Nanobody substitutions against a YCII-related domain-containing protein

The target is a YCII-related domain-containing protein from Pseudomonadota.

Target sequence: MLYASFARVRPDKVDKLQAWLAELMRRRAEVLESFRQEGTREEQAYLLPDGQGFVLVHITDADDSDQANAAYETSSLPIDIEHHAMLEECLAERLPLRPSYRCTAAGD

Starting nanobody, numbered sequentially along the chain: QVQLVESGGGLVQAGGSLRLSCAASGYTVSDYNMGWFRQAPGKEREGVAAMTRSTGKPLYADSVKGRFTISRDKGKNTVYLQMDSLKPEDTATYYCAAFDGSRYDGFIDHWGQGTQVTVSS

Here is the predicted structure of the unmutated complex.
Amino acid sequence: MLYASFARVRPDKVDKLQAWLAELMRRRAEVLESFRQEGTREEQAYLLPDGQGFVLVHITDADDSDQANAAYETSSLPIDIEHHAMLEECLAERLPLRPSYRCTAAGD
Amino acid sequence: QVQLVESGGGLVQAGGSLRLSCAASGYTVSDYNMGWFRQAPGKEREGVAAMTRSTGKPLYADSVKGRFTISRDKGKNTVYLQMDSLKPEDTATYYCAAFDGSRYDGFIDHWGQGTQVTVSS
């Protein structure tokens, strides 16, 4: 099932966050270990420009977002600890968007 | 308005036990992922235990697995952390937290004020 989150990036932290996203791509084996803990199959992140700066758009395909989020929050993996710290430094606020349309071939 | 109030902290000798409670108001404890976090002076806040909204499944940080148990009582709208075999490195301020598992960005929706746990050697 697809899950998405949206957060305003601090204006002076866009380059730092972009560098971190590139670092995640280089550290694929560690990311896959985090995926196994979460039940995640795939994730994508976009830095979406708008008239006020950038929004981080994070898209995740996982079996259960509650499980994935709880696993991430209790993870001892170094990459997850670094990810927590990076998001705390770089993100200003969550944008509480929900889907205006959602359709899935699977049961909820 | 959601409020989380921790209690049960204190001073205990190594090898001892404590039970933390987190009373929730303004929502039902099954409406969020519920978690316990801790922060020692000069260290980053870390997640210790969580209970998923969807299944009630407990998850634990490796450092506490087998020693700590998270549970909930829906009737009292309360989440607990049973802490056994306590070590000096468990000394920290412990926070109860509620977070929406549909938002995969690491933000915590609600925090409690914290309760101190001190484990003497």
């Amino acid at each position: 099932m697809l899950y998405a989150s949206f957060a305003r990036v601090r204006p002076d932290k866009v380059d730092k966050l972009q560098a971190w996203l590139a670092e995640l791509m280089r550290r694929r084996a560690e990311v896959l270990e985090s995926f196994r803990q979460e039940g995640t199959r795939e994730e994508q992140a976009y830095l979406l420009p708008d008239g006020q700066g950038f929004v981080l758009v994070h898209i995740t395909d996982a079996d259960d977002s509650d499980q994935a989020n709880a696993a991430y929050e209790t993870s001892s993996l170094p990459i997850d600890i670094e990810h927590h710290a990076m998001l705390e430094e770089c993100l200003a606020e969550r944008l509480p968007l929900r889907p205006s349309y959602r359709c899935t071939a699977a049961g909820d | 308005q959601v409020q989380l109030v921790e209690s049960g902290g204190g001073l205990v000798q190594a090898g001892g036990s404590l039970r933390l409670s987190c009373a929730a108001s303004g929502y039902t404890v099954s409406d969020y992922n519920m978690g316990w976090f801790r922060q020692a002076p000069g260290k980053e806040r870390e997640g210790v235990a969580a209970m998923t909204r969807s299944t009630g499944k407990p998850l634990y940080a490796d450092s506490v697995k087998g020693r700590f148990t998270i549970s909930r009582d829906k009737g009292k709208n309360t989440v607990y952390l049973q802490m056994d075999s306590l070590k000096p490195e468990d000394t920290a301020t412990y926070y109860c937290a509620a977070f929406d598992g549909s938002r995969y960005d690491g933000f915590i929706d609600h925090w409690g004020q914290g309760t101190q746990v001190t484990v003497s050697s």

All structures and binding outcomes here are computed predictions, and none comes from an experiment.

Step 1. I108A weakens predicted binding. Ile108, in the binder's CDR3, only grazes the target's Glu73, and alanine makes no lasting contact. The binder's Phe99 also loses its packing against target Asn69 and Ala70, so the isoleucine may matter mainly as a support for the loop. The starting design remains the running best.

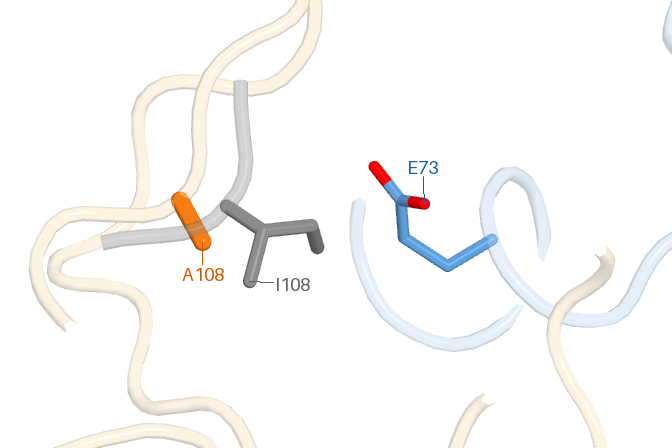
I108A near target Glu73, with the old side chain in gray, the new one in orange and target residues in blue. The close-ups each come from a single predicted structure, whose polar contacts are dashed; the description keeps to bonds found in a majority of the models.

Step 2. With G101F + G106R, both in CDR3, predicted binding is much weaker. Gly101 lies lightly against the target's Ser65, Asp66 and Asn69, whereas phenylalanine only brushes target Arg94. Arg106 looks productive, forming salt bridges to target Glu73 and Glu88 and a hydrogen bond to His84 where glycine had no stable partner. The loop may need the compactness or backbone freedom of one or both glycines, and the pair is dropped.

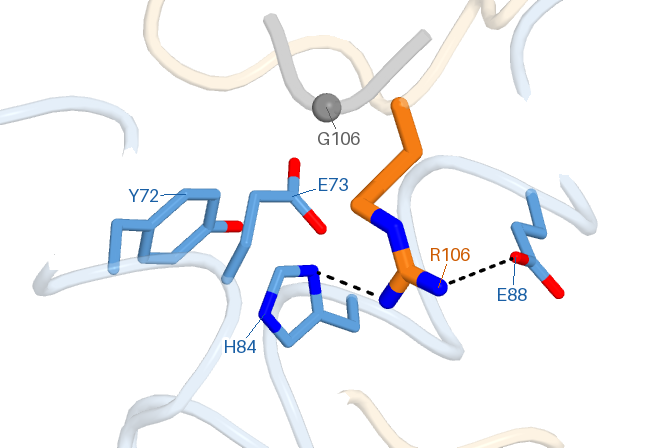
G106R with target Tyr72, Glu73, His84 and Glu88.

Step 3. K57Q leaves predicted binding essentially unchanged. Lysine and glutamine at this CDR2 position both make only glancing contact with the target's Gln67, which suggests that the positive charge contributes little. The running best keeps Lys57.

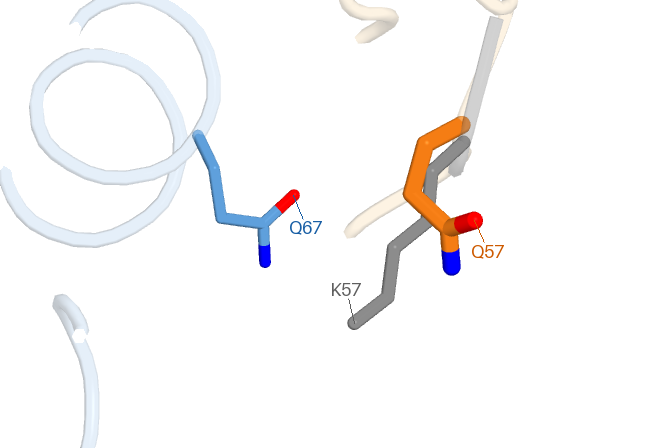
K57Q beside target Gln67.

Step 4. L59P also makes no appreciable difference to predicted binding. Proline rests against the target's helical Ala70 and Ala71, just as leucine does from this spot in CDR2. Either nonpolar side chain seems able to cover these small methyl groups. Backbone hydrogen bonds appear from binder Lys57 and Asp62 to target Gln67 and Ser76, respectively, without evident benefit, and Leu59 stays.

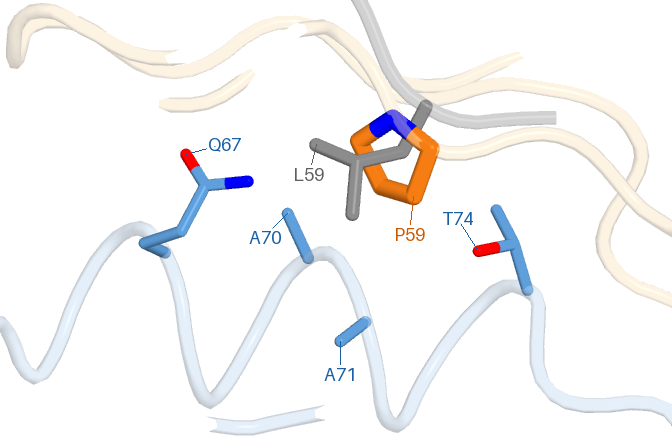
L59P with target Gln67, Ala70, Ala71 and Thr74.

Step 5. Predicted binding is weaker with F107Q. The CDR3 phenylalanine lies across the target's Leu91, Glu93 and Arg94, and its backbone hydrogen-bonds to Arg94. Glutamine trades all this for a hydrogen bond to the backbone of target Ala92. A broad ring probably suits the leucine and the aliphatic stems of the charged residues better than an amide does, and Phe107 is retained.

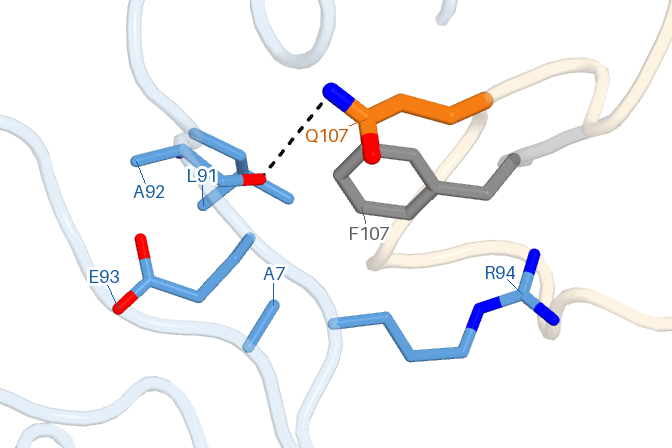
F107Q with target Ala7, Leu91, Ala92, Glu93 and Arg94.

Step 6. N33Y makes predicted binding far weaker. Asn33, in CDR1, sits against the target's Asp66 and hydrogen-bonds to its backbone. The tyrosine variant cannot be placed reliably on the target, so its contacts are unknown. A large ring plausibly does not fit where the short amide meets the helix, and the substitution is discarded.

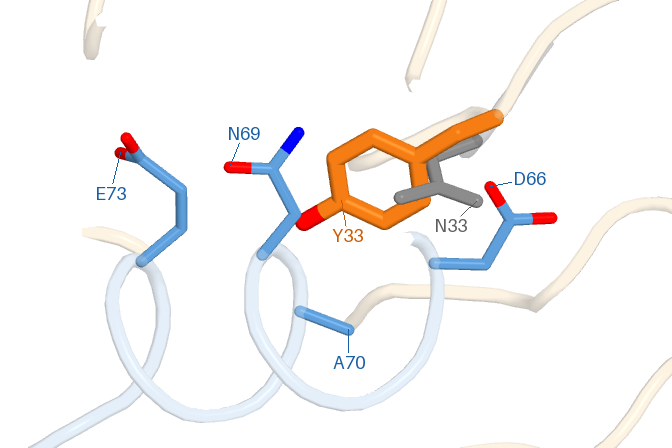
N33Y with target Asp66, Asn69, Ala70 and Glu73.

Step 7. S102Y + R103W strengthens predicted binding. In CDR3, Ser102 only skims the target's Tyr3 and Ala4, and Arg103 its Ser5 and Asn69. Tyr102 now presses against target Tyr3 and Arg98. Trp103 spreads over Ser5, Arg94, Pro96, Leu97 and Arg98, with a hydrogen bond from its backbone to Asn69. Aromatic rings suit this mix of nonpolar side chains and flat guanidinium groups, and removing a positive charge near target arginines may also help. The credit belongs to the pair, which becomes the running best.

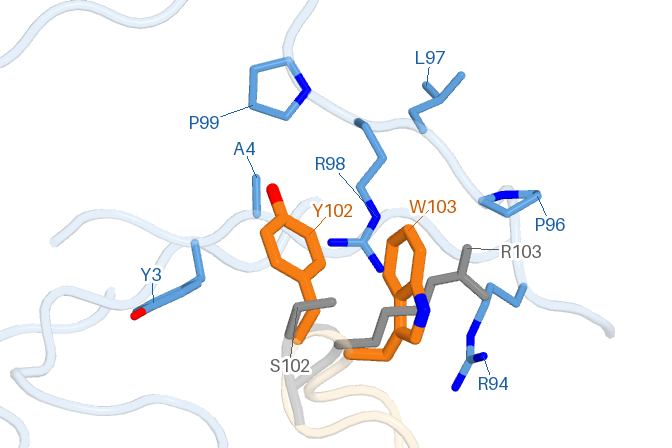
S102Y + R103W with target Tyr3, Ala4, Arg94 and Pro96 through Pro99.

Step 8. Predicted binding falls sharply with T52W + D100E. Thr52, in CDR2, lightly contacts the target's Asp66, Gln67 and Ala70, while Asp100, in CDR3, forms a salt bridge to target Arg98 despite lying near the like-charged Asp66. The variant has no trustworthy modelled complex. Tryptophan may be too bulky beside the helix, or the longer glutamate may misplace its charge. Neither is carried forward.

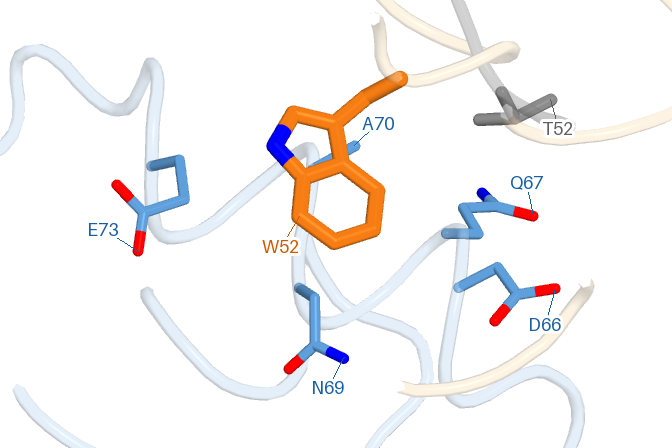
T52W with target Asp66, Gln67, Asn69, Ala70 and Glu73.

Step 9. Y104F gives stronger predicted binding. The CDR3 tyrosine hydrogen-bonds to the target's Glu38 and leans on His58 and Tyr72. Without the hydroxyl, the ring settles among target Tyr3, Thr60, Ser65, Ala68 and Asn69, between strands and helix. Its backbone keeps a hydrogen bond to Ser5 and adds one to His58. Closer packing apparently outweighs the lost bond to Glu38, and Phe104 joins the running best.

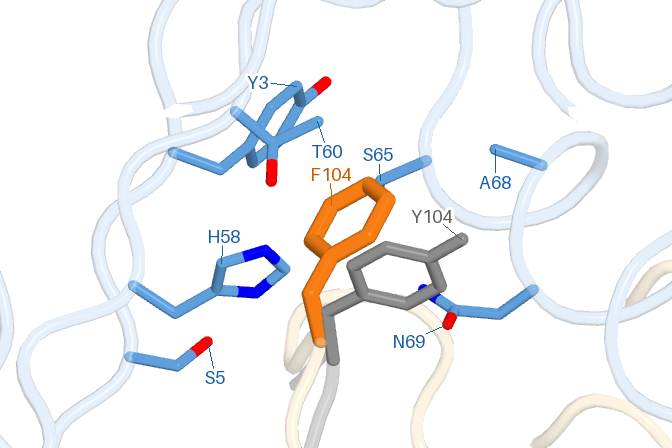
Y104F with target Tyr3, Ser5, His58, Thr60, Ser65, Ala68 and Asn69.

Step 10. With A50P, predicted binding is much weaker. Ala50, in CDR2, meets the target's Ala70, a close fit between small side chains. The proline variant yields no dependable binding geometry. Proline restricts the backbone and lacks an amide hydrogen, so it may distort this part of the nanobody, and alanine stays.

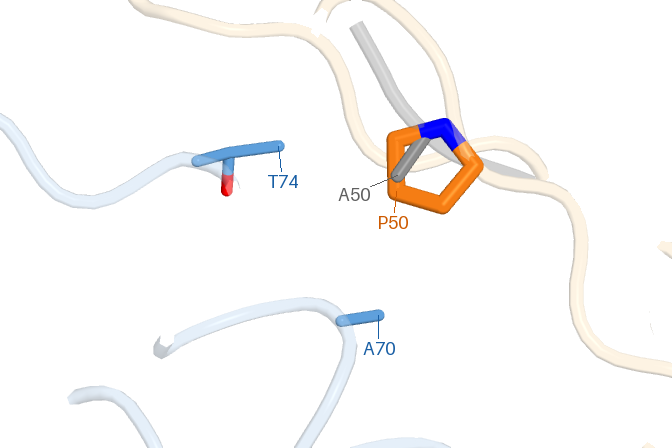
A50P near target Ala70 and Thr74.

Step 11. D109N weakens predicted binding greatly. Asp109, in CDR3, forms a salt bridge with the target's Arg94, while the similarly sized but neutral asparagine finds no lasting partner. Binder Trp103 also loses contact with target Ser5 and Arg98, and binder Gly101 loses its backbone hydrogen bond to Asn69. The charge seems to hold much of the loop in place, and Asp109 is kept.

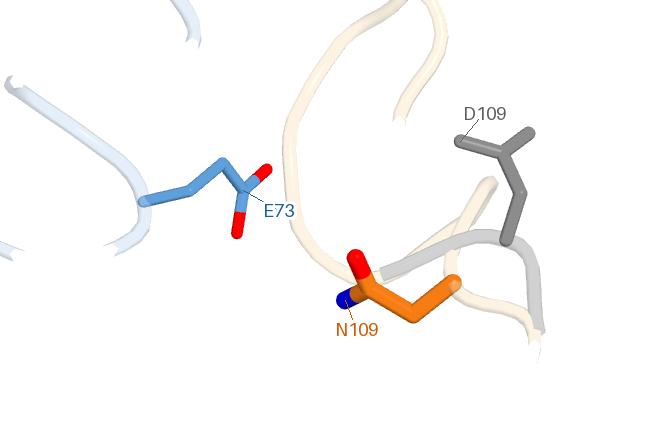
D109N near target Glu73, with the old binder laid onto the new pose.

Step 12. D109R likewise leaves predicted binding far weaker. The salt bridge to target Arg94 gives way to one with target Glu73. The interface rearranges, gaining some contacts but losing the binder's Asp100 bridge to Arg98 and its Ala50 contact with Ala70. Together with the asparagine result, this suggests that the particular pairing with Arg94 is what counts. The running best is unchanged.

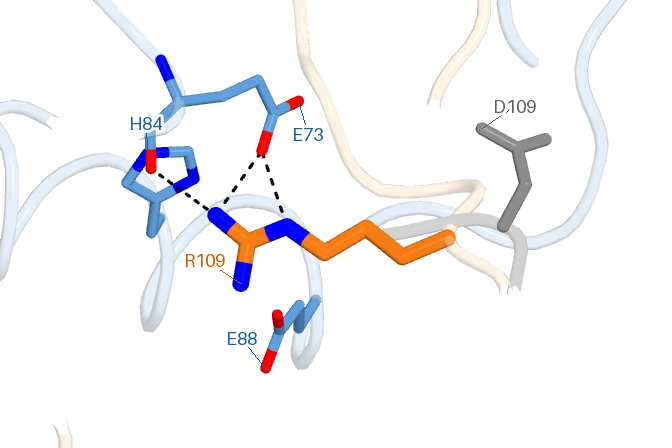
D109R with target Glu73, His84 and Glu88, with the old binder laid onto the new pose.

Step 13. G101L + F104N causes a large drop in predicted binding. In CDR3, the backbone of Gly101 hydrogen-bonds to the target's Ser65 and Asn69, and Phe104 fills the neighboring space by Tyr3, Thr60 and Ala68. The variant's placement is too uncertain to read contacts from. Leucine could crowd the helix and asparagine could leave the ring's site underfilled, but the effects cannot be separated. Both are dropped.

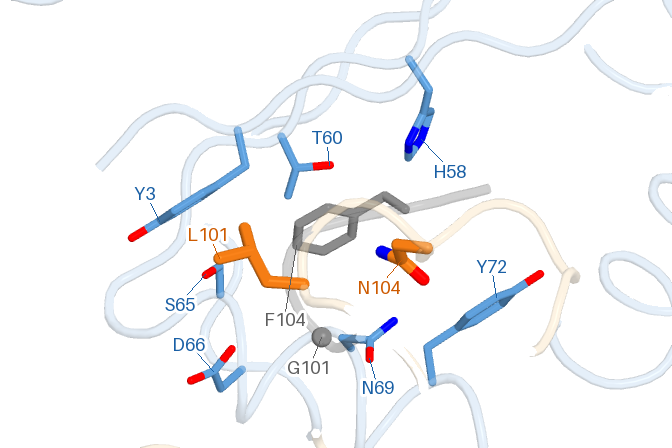
G101L + F104N with target Tyr3, His58, Thr60, Ser65, Asp66, Asn69 and Tyr72.

Step 14. For L59R + F99P, predicted binding is much weaker. Arg59 preserves the leucine's contacts with target Ala70 and Ala71. Phe99, in CDR3, covers target Asn69, Ala70 and Glu73, but proline reaches only Glu73. Binder Phe104 also loses its packing with Tyr3 and Ser65 and its backbone bond to Ser5. Proline may be reshaping the loop, though the arginine could contribute too, and the pair is set aside.

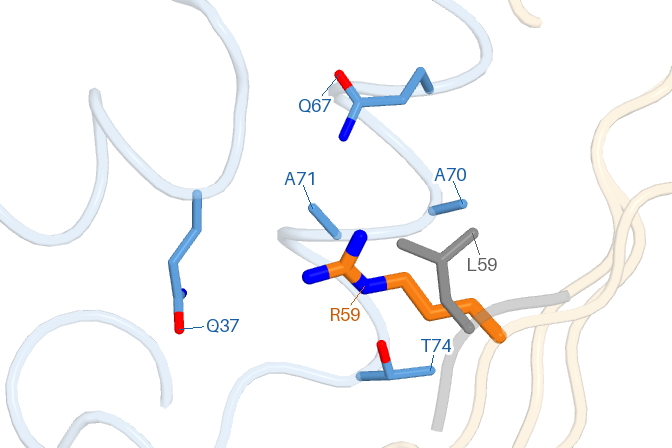
L59R with target Gln37, Gln67, Ala70, Ala71 and Thr74.

Step 15. D105S markedly weakens predicted binding. Asp105, in CDR3, also forms a salt bridge to the target's Arg94. Serine instead lies against target Tyr72 and Glu73, hydrogen-bonding to the latter. Binder Asp100 takes up a bridge to Arg94, but binder Asn33 and Gly101 lose their hydrogen bonds to the helix. This acid, too, appears to position the loop, and it is retained.

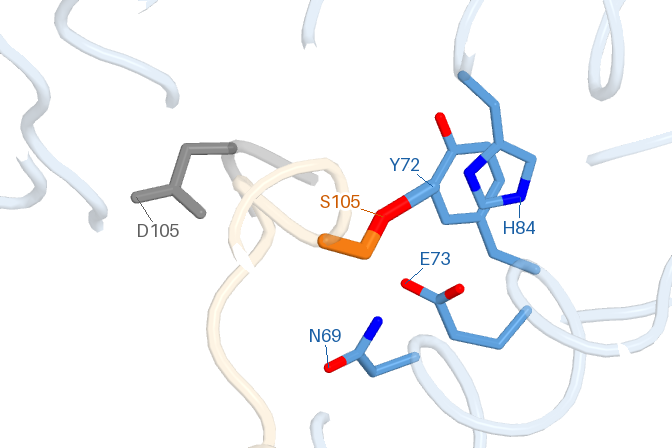
D105S with target Asn69, Tyr72, Glu73 and His84, with the old binder laid onto the new pose.

Step 16. Predicted binding is stronger with T52H + F99K. Thr52 by now rests against the target's Asp66 and Gln67. Histidine keeps these contacts and extends to target Asp64, making a hydrogen bond, so a modest polar ring seems to suit this acidic patch. Lys99 gives up the phenylalanine's packing on the helix and sits near the like-charged target Arg94, so its contacts do not explain the gain. Neither substitution is tested alone, and both enter the running best.

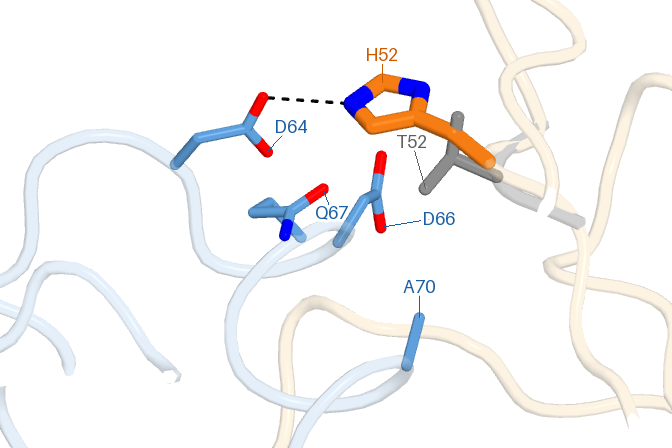
T52H with target Asp64, Asp66, Gln67 and Ala70.

The overall best design carries T52H + F99K + S102Y + R103W + Y104F. Its predicted binding is far stronger than that of the start, and its interface is modelled with confidence.

Final sequence: QVQLVESGGGLVQAGGSLRLSCAASGYTVSDYNMGWFRQAPGKEREGVAAMHRSTGKPLYADSVKGRFTISRDKGKNTVYLQMDSLKPEDTATYYCAAKDGYWFDGFIDHWGQGTQVTVSS

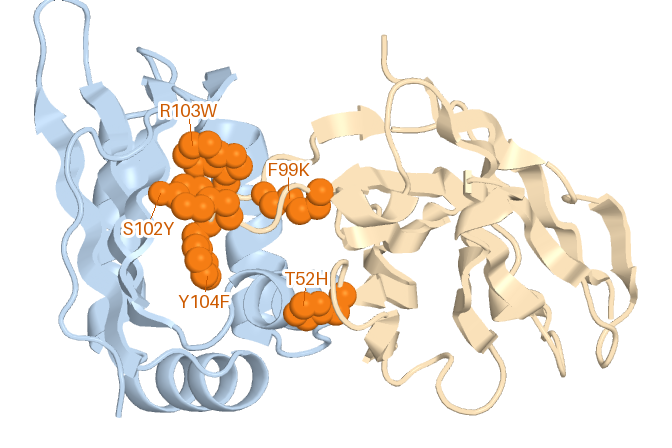
The whole final complex, with the target in pale blue, the binder in pale orange and the side chains that differ from the start as orange spheres.

Against this target, the predictions favor a CDR3 that combines aromatic packing with well-placed acids. Binder Tyr102 and Trp103 together cover the target around Tyr3 and Pro96 to Arg98, phenylalanine is preferred to tyrosine at 104, and Phe107 covers target Leu91 to Arg94. Binder positions 105 and 109 favor aspartate facing target Arg94, and Ile108 seems to support the loop.

Along the target's helix, the predictions favor compact binder residues: Asn33, Ala50 and probably Gly101. His52, beside target Asp64 and Asp66, is favored in combination with Lys99, while position 57 tolerates glutamine and position 59 proline. They argue against tyrosine at 33, proline at 50 and removing either acid at 105 or 109. Evidence from paired substitutions also cautions against tryptophan at 52, proline at 99 and bulk at 101. New salt bridges to target Glu73 appear only in designs with much weaker predicted binding, so they seem a poor trade for keeping CDR3 seated around Arg94.